Interviewer: The target is queuine tRNA-ribosyltransferase from a Synergistaceae bacterium, possibly just one domain: MFDCVLPTRNGRNGTLLTARGPINIKSKIYERDFSPLDPECDCYACRTFSRAYIRHLYRTGEILASRLCSWHNLRFLVALAEKMRQAILDGTFPAFREDFTASYASGSGE

The starting binder is a nanobody, numbered sequentially along its chain: QVQLQESGGGSVQAGGSLRLSCVASGSISGDNPMDWYRQAPGKQRELVAGITRRGSTLYGDFVKGRFTISRDNAKNTVYLQMDSLKPEDTAVYYCAALREDSYYEIEKYWGHGTQVTVSS

The two are predicted to dock like this:
């Protein structure tokens, strides 16, 4: 089980949670990355804003950037919790945990 | 109620220049990030430029130094200076503003658009 403890603190620090691991959206590597915030997510923030755009907001301390990232992180964790609950009810949680952990660790690389 | 009114569009020959303006009113002020997007027929809307309250800017890759976004916070107006225009720049250009409502919902608000046509 990965650590889900502080999605809003991660949003303030520019950490975006994804199924493929966390990313730091403030990183220079996203300066020209106009792809979706998290391509595997369909929340409002991910449908509406690119990585470069959210980084742009962070550069000047726009509070909206951290709120958008925190919103996404909370939605990610709520959706994950519901998937875990369903996997427990279905008796498939051990497989679910293995698949998720492998995917999440492969993306973070750190 | 948010209102964004674009102006300055029109027809121009390739290599020419246009200056777009967008006046914000209602609950949009100089404290909101504001953007220009464009949409050509049959294409998706794409970011042209964005500007934050403190003047930090972002440009789409296709701009390549040809366009300049600026703002006048006293007039609640954002500008797009477009130089070295190409036929590929033909599109409807939209002003957008990013605002948080009283329930902490973040919304992007759009103007009605202004047509830019660049002939070869």
């Amino acid at each position: 089980m990965f650590d889900c403890v502080l999605p809003t603190r991660n949003g303030r620090n520019g950490t975006l949670l994804t199924a493929r691991g966390p990313i730091n959206i403030k990183s220079k590597i996203y300066e020209r990355d106009f792809s979706p915030l998290d391509p595997e997510c369909d929340c409002y923030a991910c449908r509406t804003f690119s990585r470069a755009y959210i980084r742009h907001l962070y550069r000047t301390g726009e509070i909206l950037a951290s709120r958008l990232c925190s919103w996404h992180n909370l939605r990610f964790l709520v959706a994950l919790a519901e998937k875990m609950r369903q996997a427990i009810l279905d008796g498939t949680f051990p497989a679910f945990r293995e698949d998720f952990t492998a995917s999440y660790a492969s993306g973070s690389g750190e | 109620q948010v209102q964004l009114q674009e102006s300055g569009g029109g027809s121009v020959q390739a290599g020419g220049s246009l200056r777009l303006s967008c006046v914000a009113s209602g609950s949009i002020s100089g404290d909101n990030p504001m953007d220009w997007y464009r949409q050509a027929p049959g294409k998706q809307r794409e970011l042209v430029a964005g500007i934050t309250r403190r003047g930090s800017t972002l440009y789409g890759d296709f701009v390549k130094g040809r366009f300049t976004i600026s703002r006048d916070n006293a007039k609640n107006t954002v500008y797009l200076q477009m130089d070295s225009l190409k036929p590929e720049d033909t599109a409807v250009y939209y002003c957008a503003a990013l605002r948080e409502d009283s329930y902490y919902e973040i919304e992007k608000y759009w103007g009605h658009g202004t047509q830019v046509t660049v002939s070869s």

Where does it sit?

Designer: On a mostly helical patch, where target Phe49, Tyr53, Leu57, Leu64 and Leu68 offer hydrophobic surface alongside charged Arg32, Glu62 and Arg67. Every structure and binding effect here is predicted from modelled interfaces, not measured. Each variant is built on and compared with the reference, the best design so far.

Interviewer: In the binder's CDR3, Ile106 packs against target Leu64, Arg67 and Leu68. What does I106F do?

Designer: It is predicted to be very damaging. No reliable pose emerges, perhaps because a rigid ring fits poorly where the smaller, branched chain sat.

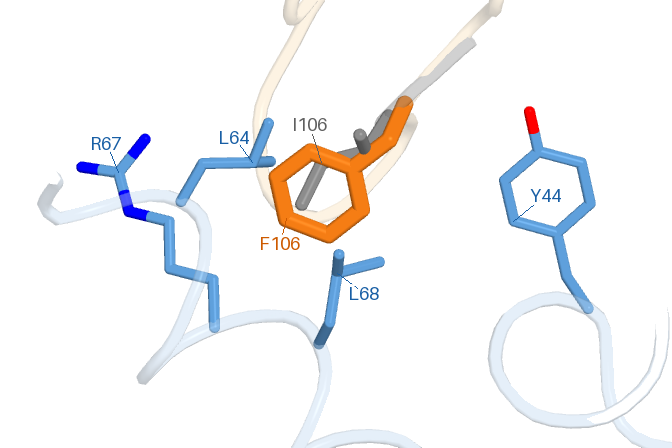
I106F beside target Leu64, Arg67 and Leu68, with the old side chain gray, the new one orange and target residues blue. Each close-up shows one of several predicted models, with close polar atoms joined by dashes; the text counts only contacts that most of the models share.

Interviewer: And S102G/I106F, adding a CDR3 serine with no steady target contact?

Designer: Computed binding goes down sharply, again without a dependable pose. Glycine's flexibility apparently cannot compensate for the ring.

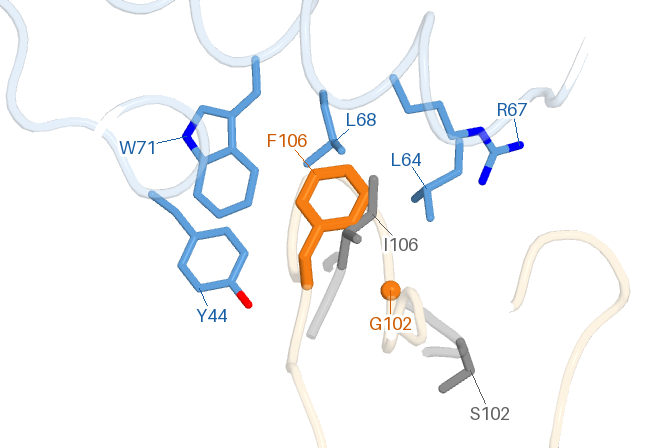
S102G/I106F with target Leu64, Arg67 and Leu68.

Interviewer: Take Y103F/I106F/K108H, all in CDR3. Tyr103 has no steady contact, while Lys108 lies against target Thr48 and Phe49 and makes a backbone hydrogen bond to Tyr44.

Designer: That is expected to hurt. The pose is uncertain, so the edits cannot be disentangled, though I106F is a suspect.

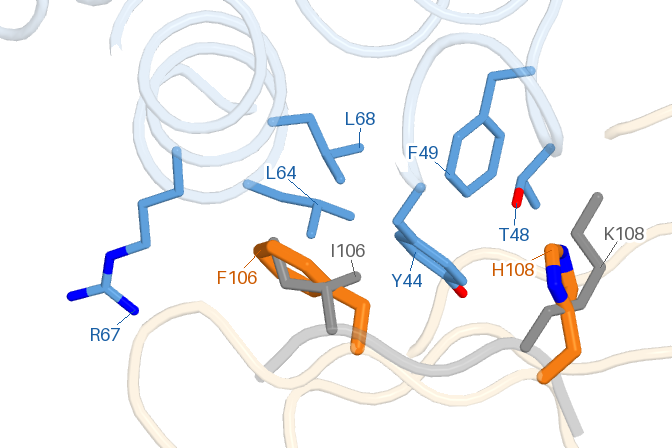
I106F and K108H with target Tyr44, Phe49, Leu64 and Arg67.

Interviewer: What about R53S/E100L/K108R? Besides Lys108, it replaces CDR2's Arg53, which has a backbone hydrogen bond to target Glu62, and CDR3's Glu100, salt-bridged to target Arg67.

Designer: It comes out ahead in the prediction and becomes the reference. Ser53 hydrogen-bonds to target Glu62, Leu100 packs against Ile63 and Leu64, and Arg108 against Phe49. Binder Tyr104 gains a backbone hydrogen bond to Arg67, while binder Ser56 leaves Thr60. Burying leucine may outweigh the lost salt bridge, but no edit is isolated.

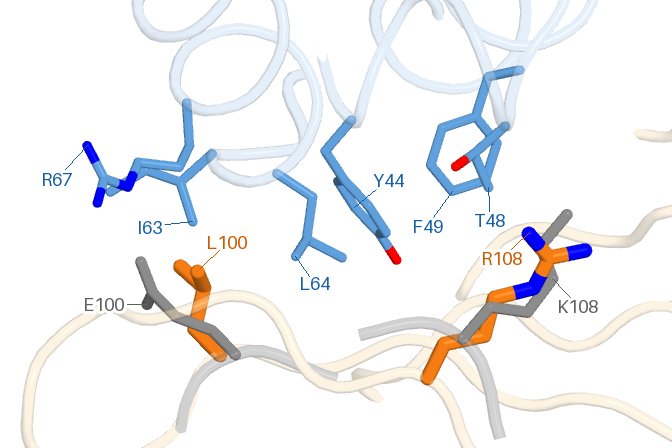
E100L and K108R with target Phe49, Ile63, Leu64 and Arg67.

Interviewer: In CDR2, Arg54 rests on target Thr60, and Leu58 on Phe34, Ala52, Tyr53 and His56. How does R54Y/L58E/R108Y fare?

Designer: It is predicted to bind far worse, with no convincing pose. Putting a charge against that largely aromatic surface is one plausible cause.

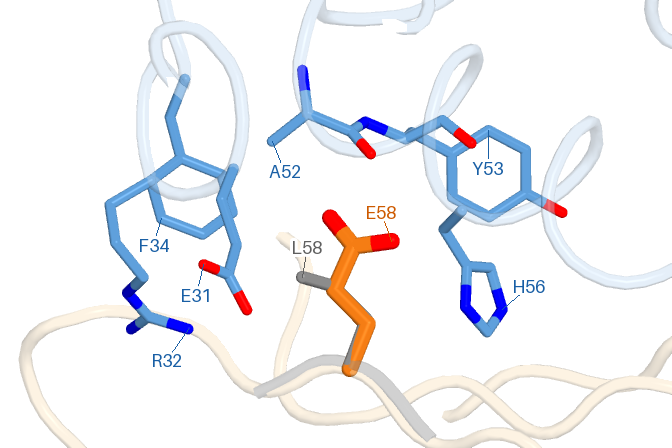
L58E laid onto the earlier design's pose, with target Phe34, Ala52, Tyr53 and His56.

Interviewer: Y104M changes the CDR3 residue with that backbone bond to target Arg67.

Designer: It is predicted to be tolerated, with no clear gain, so the reference stays. Methionine keeps the bond, which presumably needs no particular side chain.

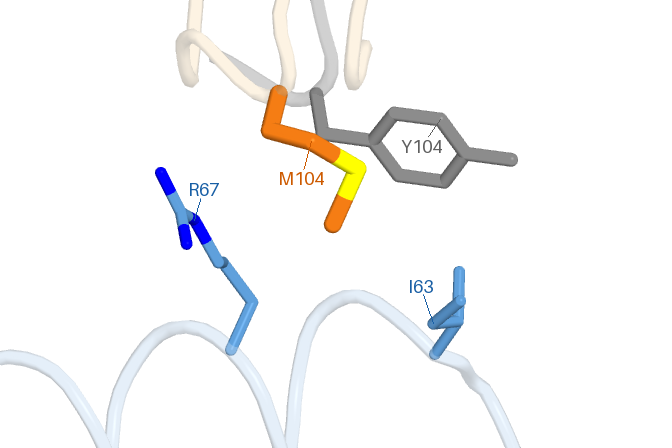
Y104M with target Ile63 and Arg67.

Interviewer: And T52W/Y59I/R108M? In CDR2, Thr52 sits against target His56 and Thr60, and Tyr59 has a backbone hydrogen bond to Arg32. Arg108 touches target Phe49.

Designer: This falls far behind in the prediction and lacks a trustworthy pose. Tryptophan may be too large for threonine's space, though the other edits could contribute.

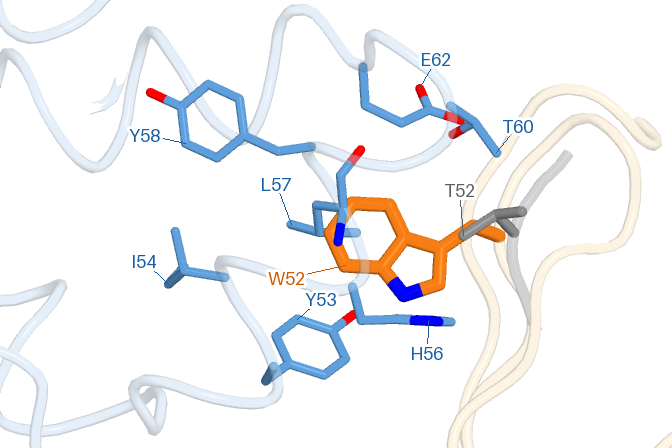
T52W laid onto the earlier design's pose, with target His56, Leu57, Thr60 and Glu62.

Interviewer: What happens with R54K, at the residue touching target Thr60?

Designer: Computed binding goes up, making this the reference. Lysine keeps both the positive charge and the Thr60 contact, so the contacts don't explain the gain.

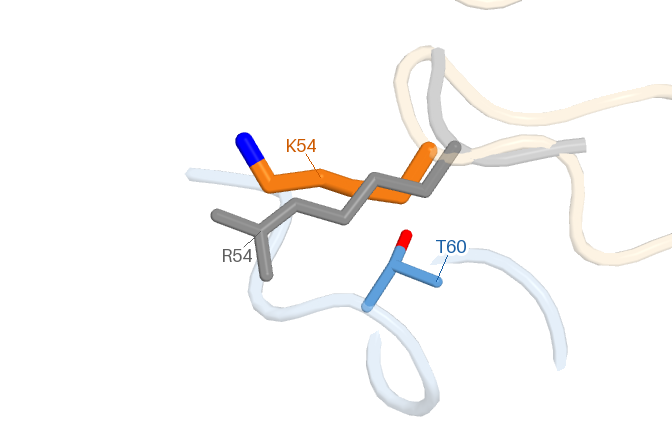
R54K with target Thr60.

Interviewer: Consider I51D/L98I. CDR2's Ile51 only grazes target His56, while CDR3's Leu98 packs against Phe49 and Leu64.

Designer: The pair is expected to hurt. Ile98 keeps those contacts and adds target Tyr53, Asp51 still grazes His56, and binder Thr52 reaches Leu57. That doesn't account for the drop; aspartate might disturb the nanobody's own packing.

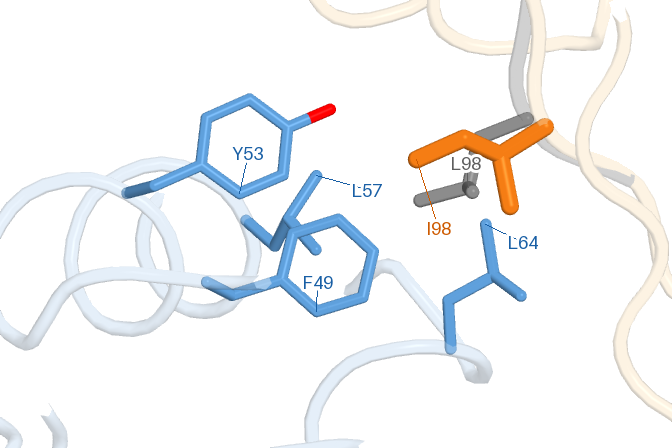
L98I with target Phe49, Tyr53, Leu57 and Leu64.

Interviewer: What of P33V/I106F? CDR1's Pro33 meets target Leu57, Glu62 and Leu64, and Ile106 now touches Tyr44 as well.

Designer: Computed binding drops steeply. Val33 contacts target Tyr53 and Leu64, and Phe106 trades Leu64 for Trp71. Binder Thr52 loses His56 and Thr60, although new contacts form elsewhere. The ring may be displacing the binder.

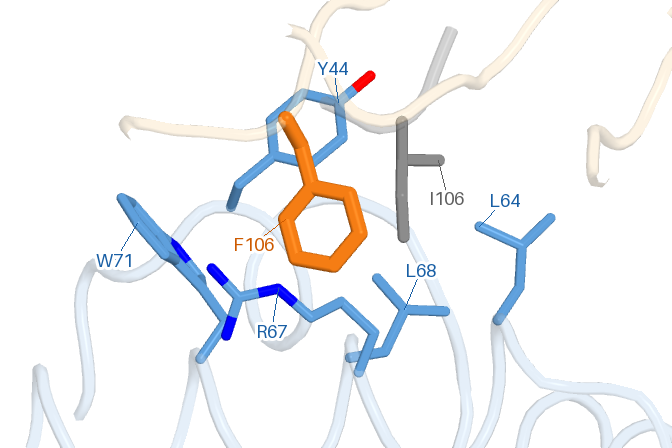
I106F with target Tyr44, Leu64, Arg67, Leu68 and Trp71.

Interviewer: And P33V/R108H, with Arg108 now only brushing target Tyr44, Thr48 and Phe49?

Designer: That is predicted to be advantageous and is carried forward as the reference. Val33 keeps proline's contacts, while His108 hydrogen-bonds to Tyr44 and packs against it and Phe49. Binder Leu100 and Tyr104 settle onto target Arg67, though some contacts with Thr60 are lost. A compact polar ring plausibly suits those aromatics, but either edit could be responsible.

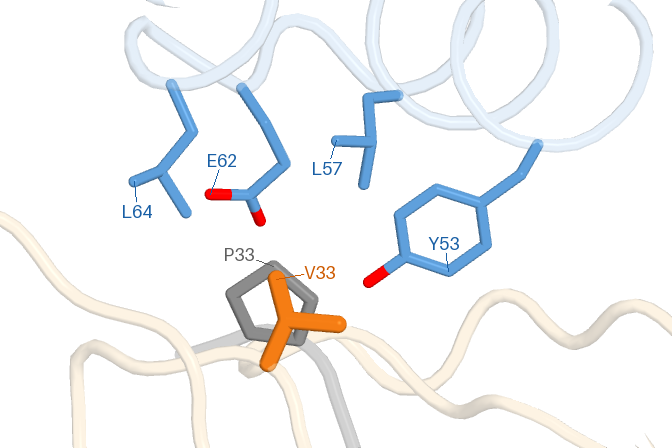
P33V with target Tyr53, Leu57, Glu62 and Leu64.

Interviewer: In S53R/R99S, Ser53 is just within reach of target Glu62, and CDR3's Arg99 of target Leu64.

Designer: It comes out behind in the prediction. Arg53 finds no steady partner, Ser99 remains marginal, and binder Val33 loses Glu62. The longer residue at 53 may unsettle this edge.

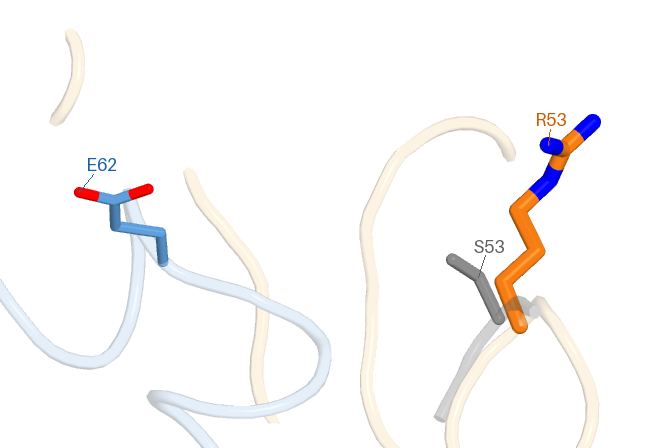
S53R with target Glu62.

Interviewer: How about S53R/D101E/I106F? CDR3's Asp101 has no steady contact, and Ile106 currently lies on target Arg67 and Leu68.

Designer: That is expected to hurt badly. Arg53 hardly reaches target Glu62, Glu101 finds no partner, and Phe106 swaps Arg67 for Leu64. Binder Leu98, Leu100 and Tyr104 all lose packing while Tyr103 gains some, suggesting a disturbed CDR3.

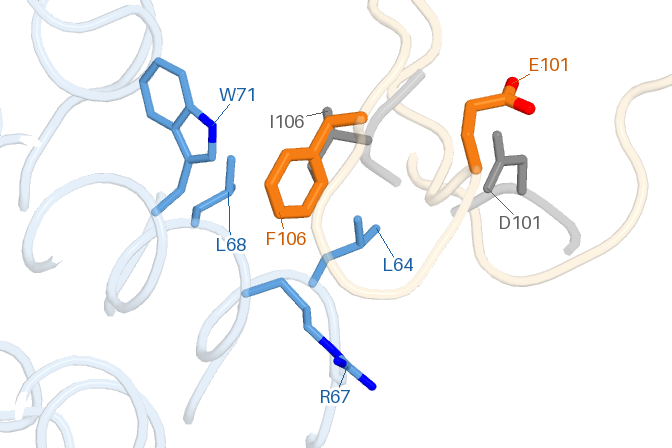
D101E and I106F with target Leu64, Arg67, Leu68 and Trp71.

Interviewer: CDR1's Asp35 packs against and hydrogen-bonds to target Tyr53, and CDR2's Ser56 touches Thr60. What does D35Q/S56A do?

Designer: Computed binding goes down heavily, and no pose is reliable. Longer, neutral glutamine may spoil the Tyr53 bond, but losing serine's hydroxyl could also matter.

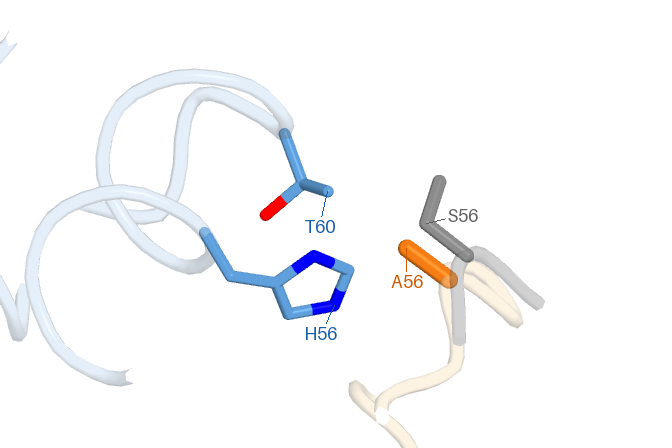
S56A with target His56 and Thr60.

Interviewer: And S53R/I106F, replacing the serine near target Glu62 and the isoleucine on Arg67 and Leu68?

Designer: It is predicted to bind much worse. Arg53 has no steady contact, and Phe106 spreads to target Tyr44 and Trp71. Binder Val33, Leu98 and His108 lose packing, so the ring's reach seems to come at their expense.

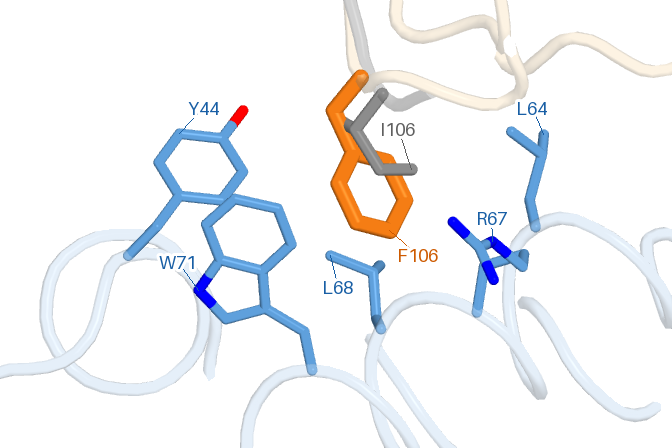
I106F with target Tyr44, Arg67, Leu68 and Trp71.

Interviewer: What does S53R do alone, beside target Glu62?

Designer: It is predicted to be damaging, though less so than with I106F. Arginine forms no steady salt bridge, and binder Tyr104 loses its packing on target Arg67. An opposite charge nearby is apparently not enough.

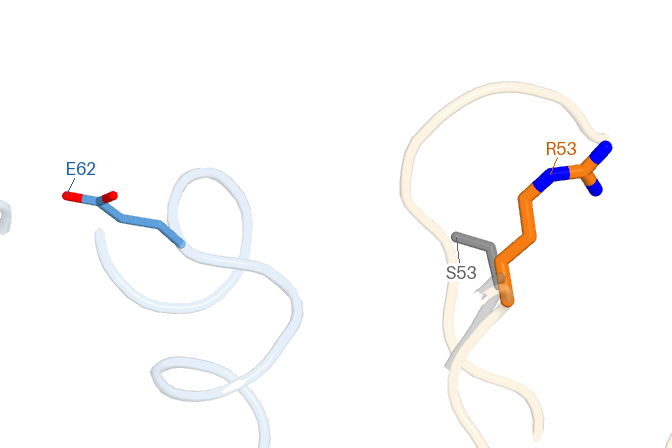
S53R with target Glu62.

Interviewer: Take K54R/Y103F/I106F. Neither Lys54 nor Tyr103 has a steady contact in this reference, unlike Ile106.

Designer: The variant trails far behind in the prediction. Arg54 gains a salt bridge to target Glu62 and a hydrogen bond to Thr60's backbone, Phe103 stays unengaged, and Phe106 adds Leu64. Yet binder Val33 loses Leu57 and Glu62, and Thr52 loses His56. The new polar contacts probably cannot repay that packing.

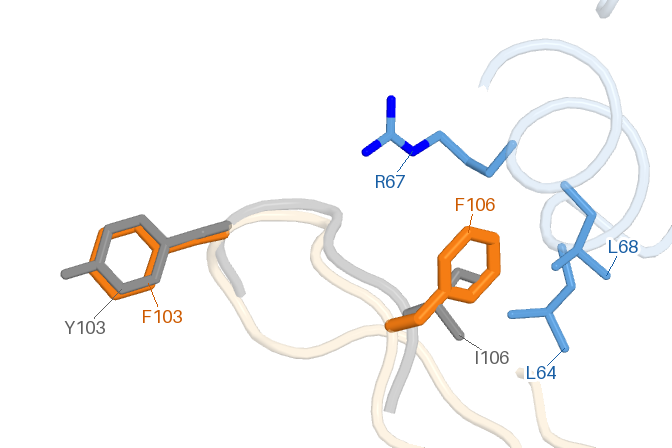
Y103F and I106F with target Leu64, Arg67 and Leu68.

Interviewer: And D101E by itself, at a position without steady contact?

Designer: Computed binding goes down. Glu101 still has no partner, but binder Leu100, Tyr104 and His108 lose packing as Tyr103 and Lys54 gain contacts. Position 101 may act by shaping the loop.

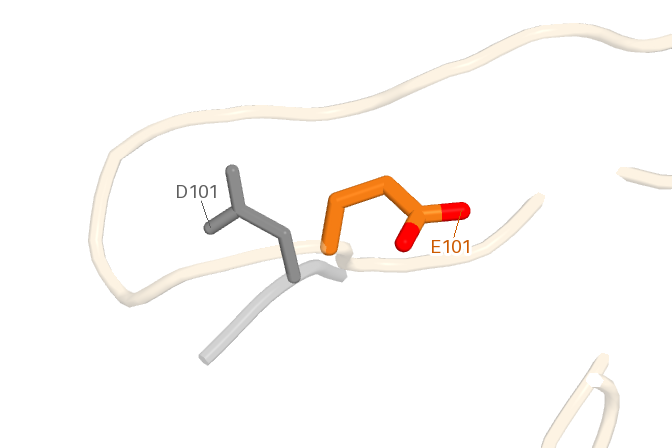
D101E, with no target residue close enough to be drawn.

Interviewer: S56T adds a methyl group to the serine against target Thr60.

Designer: That is expected to hurt. Thr56 adds target His56, but binder Val33, Tyr104 and His108 each lose packing. The branch may nudge the binder out of place.

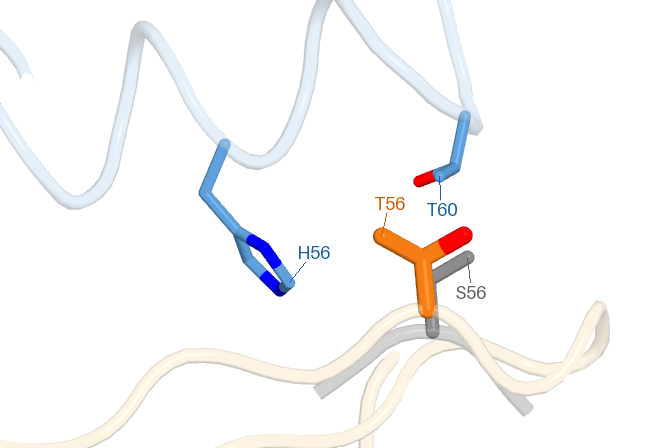
S56T with target His56 and Thr60.

Interviewer: Which design is best overall?

Designer: The one carrying P33V/R53S/R54K/E100L/K108H. It is predicted to bind far better than the start, with moderate confidence in its interface: QVQLQESGGGSVQAGGSLRLSCVASGSISGDNVMDWYRQAPGKQRELVAGITSKGSTLYGDFVKGRFTISRDNAKNTVYLQMDSLKPEDTAVYYCAALRLDSYYEIEHYWGHGTQVTVSS

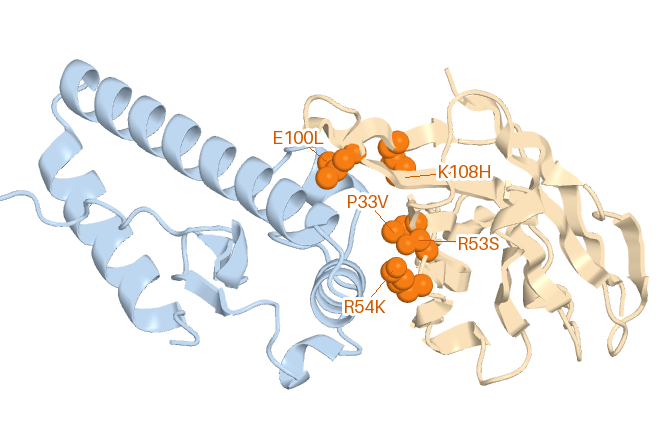
The final complex, with the target pale blue, the binder pale orange and side chains differing from the start as orange spheres.

Interviewer: So what does this target want from a binder?

Designer: The predictions favor moderately sized aliphatic residues on its hydrophobic surface: binder Val33, Leu98 and Leu100 around target Leu64, Ile106 on Arg67 and Leu68, and Leu58 on Phe34, Tyr53 and His56. Polar contacts complete the modelled interface, with binder Asp35 bonding to target Tyr53, His108 to Tyr44, Tyr59 and Asp61 to Arg32, and Tyr104 and Glu105 to Arg67. Many of these positions are never varied alone.

In the binder's CDR2, the predictions prefer serine at 53 and 56 and lysine at 54, and in CDR3 they prefer aspartate at 101 while accepting methionine at 104. They argue most consistently against phenylalanine at 106 and arginine at 53, and more tentatively against tryptophan at 52, glutamate at 58 and glutamine at 35. Preserving the existing packing appears to matter more than reaching for an extra contact.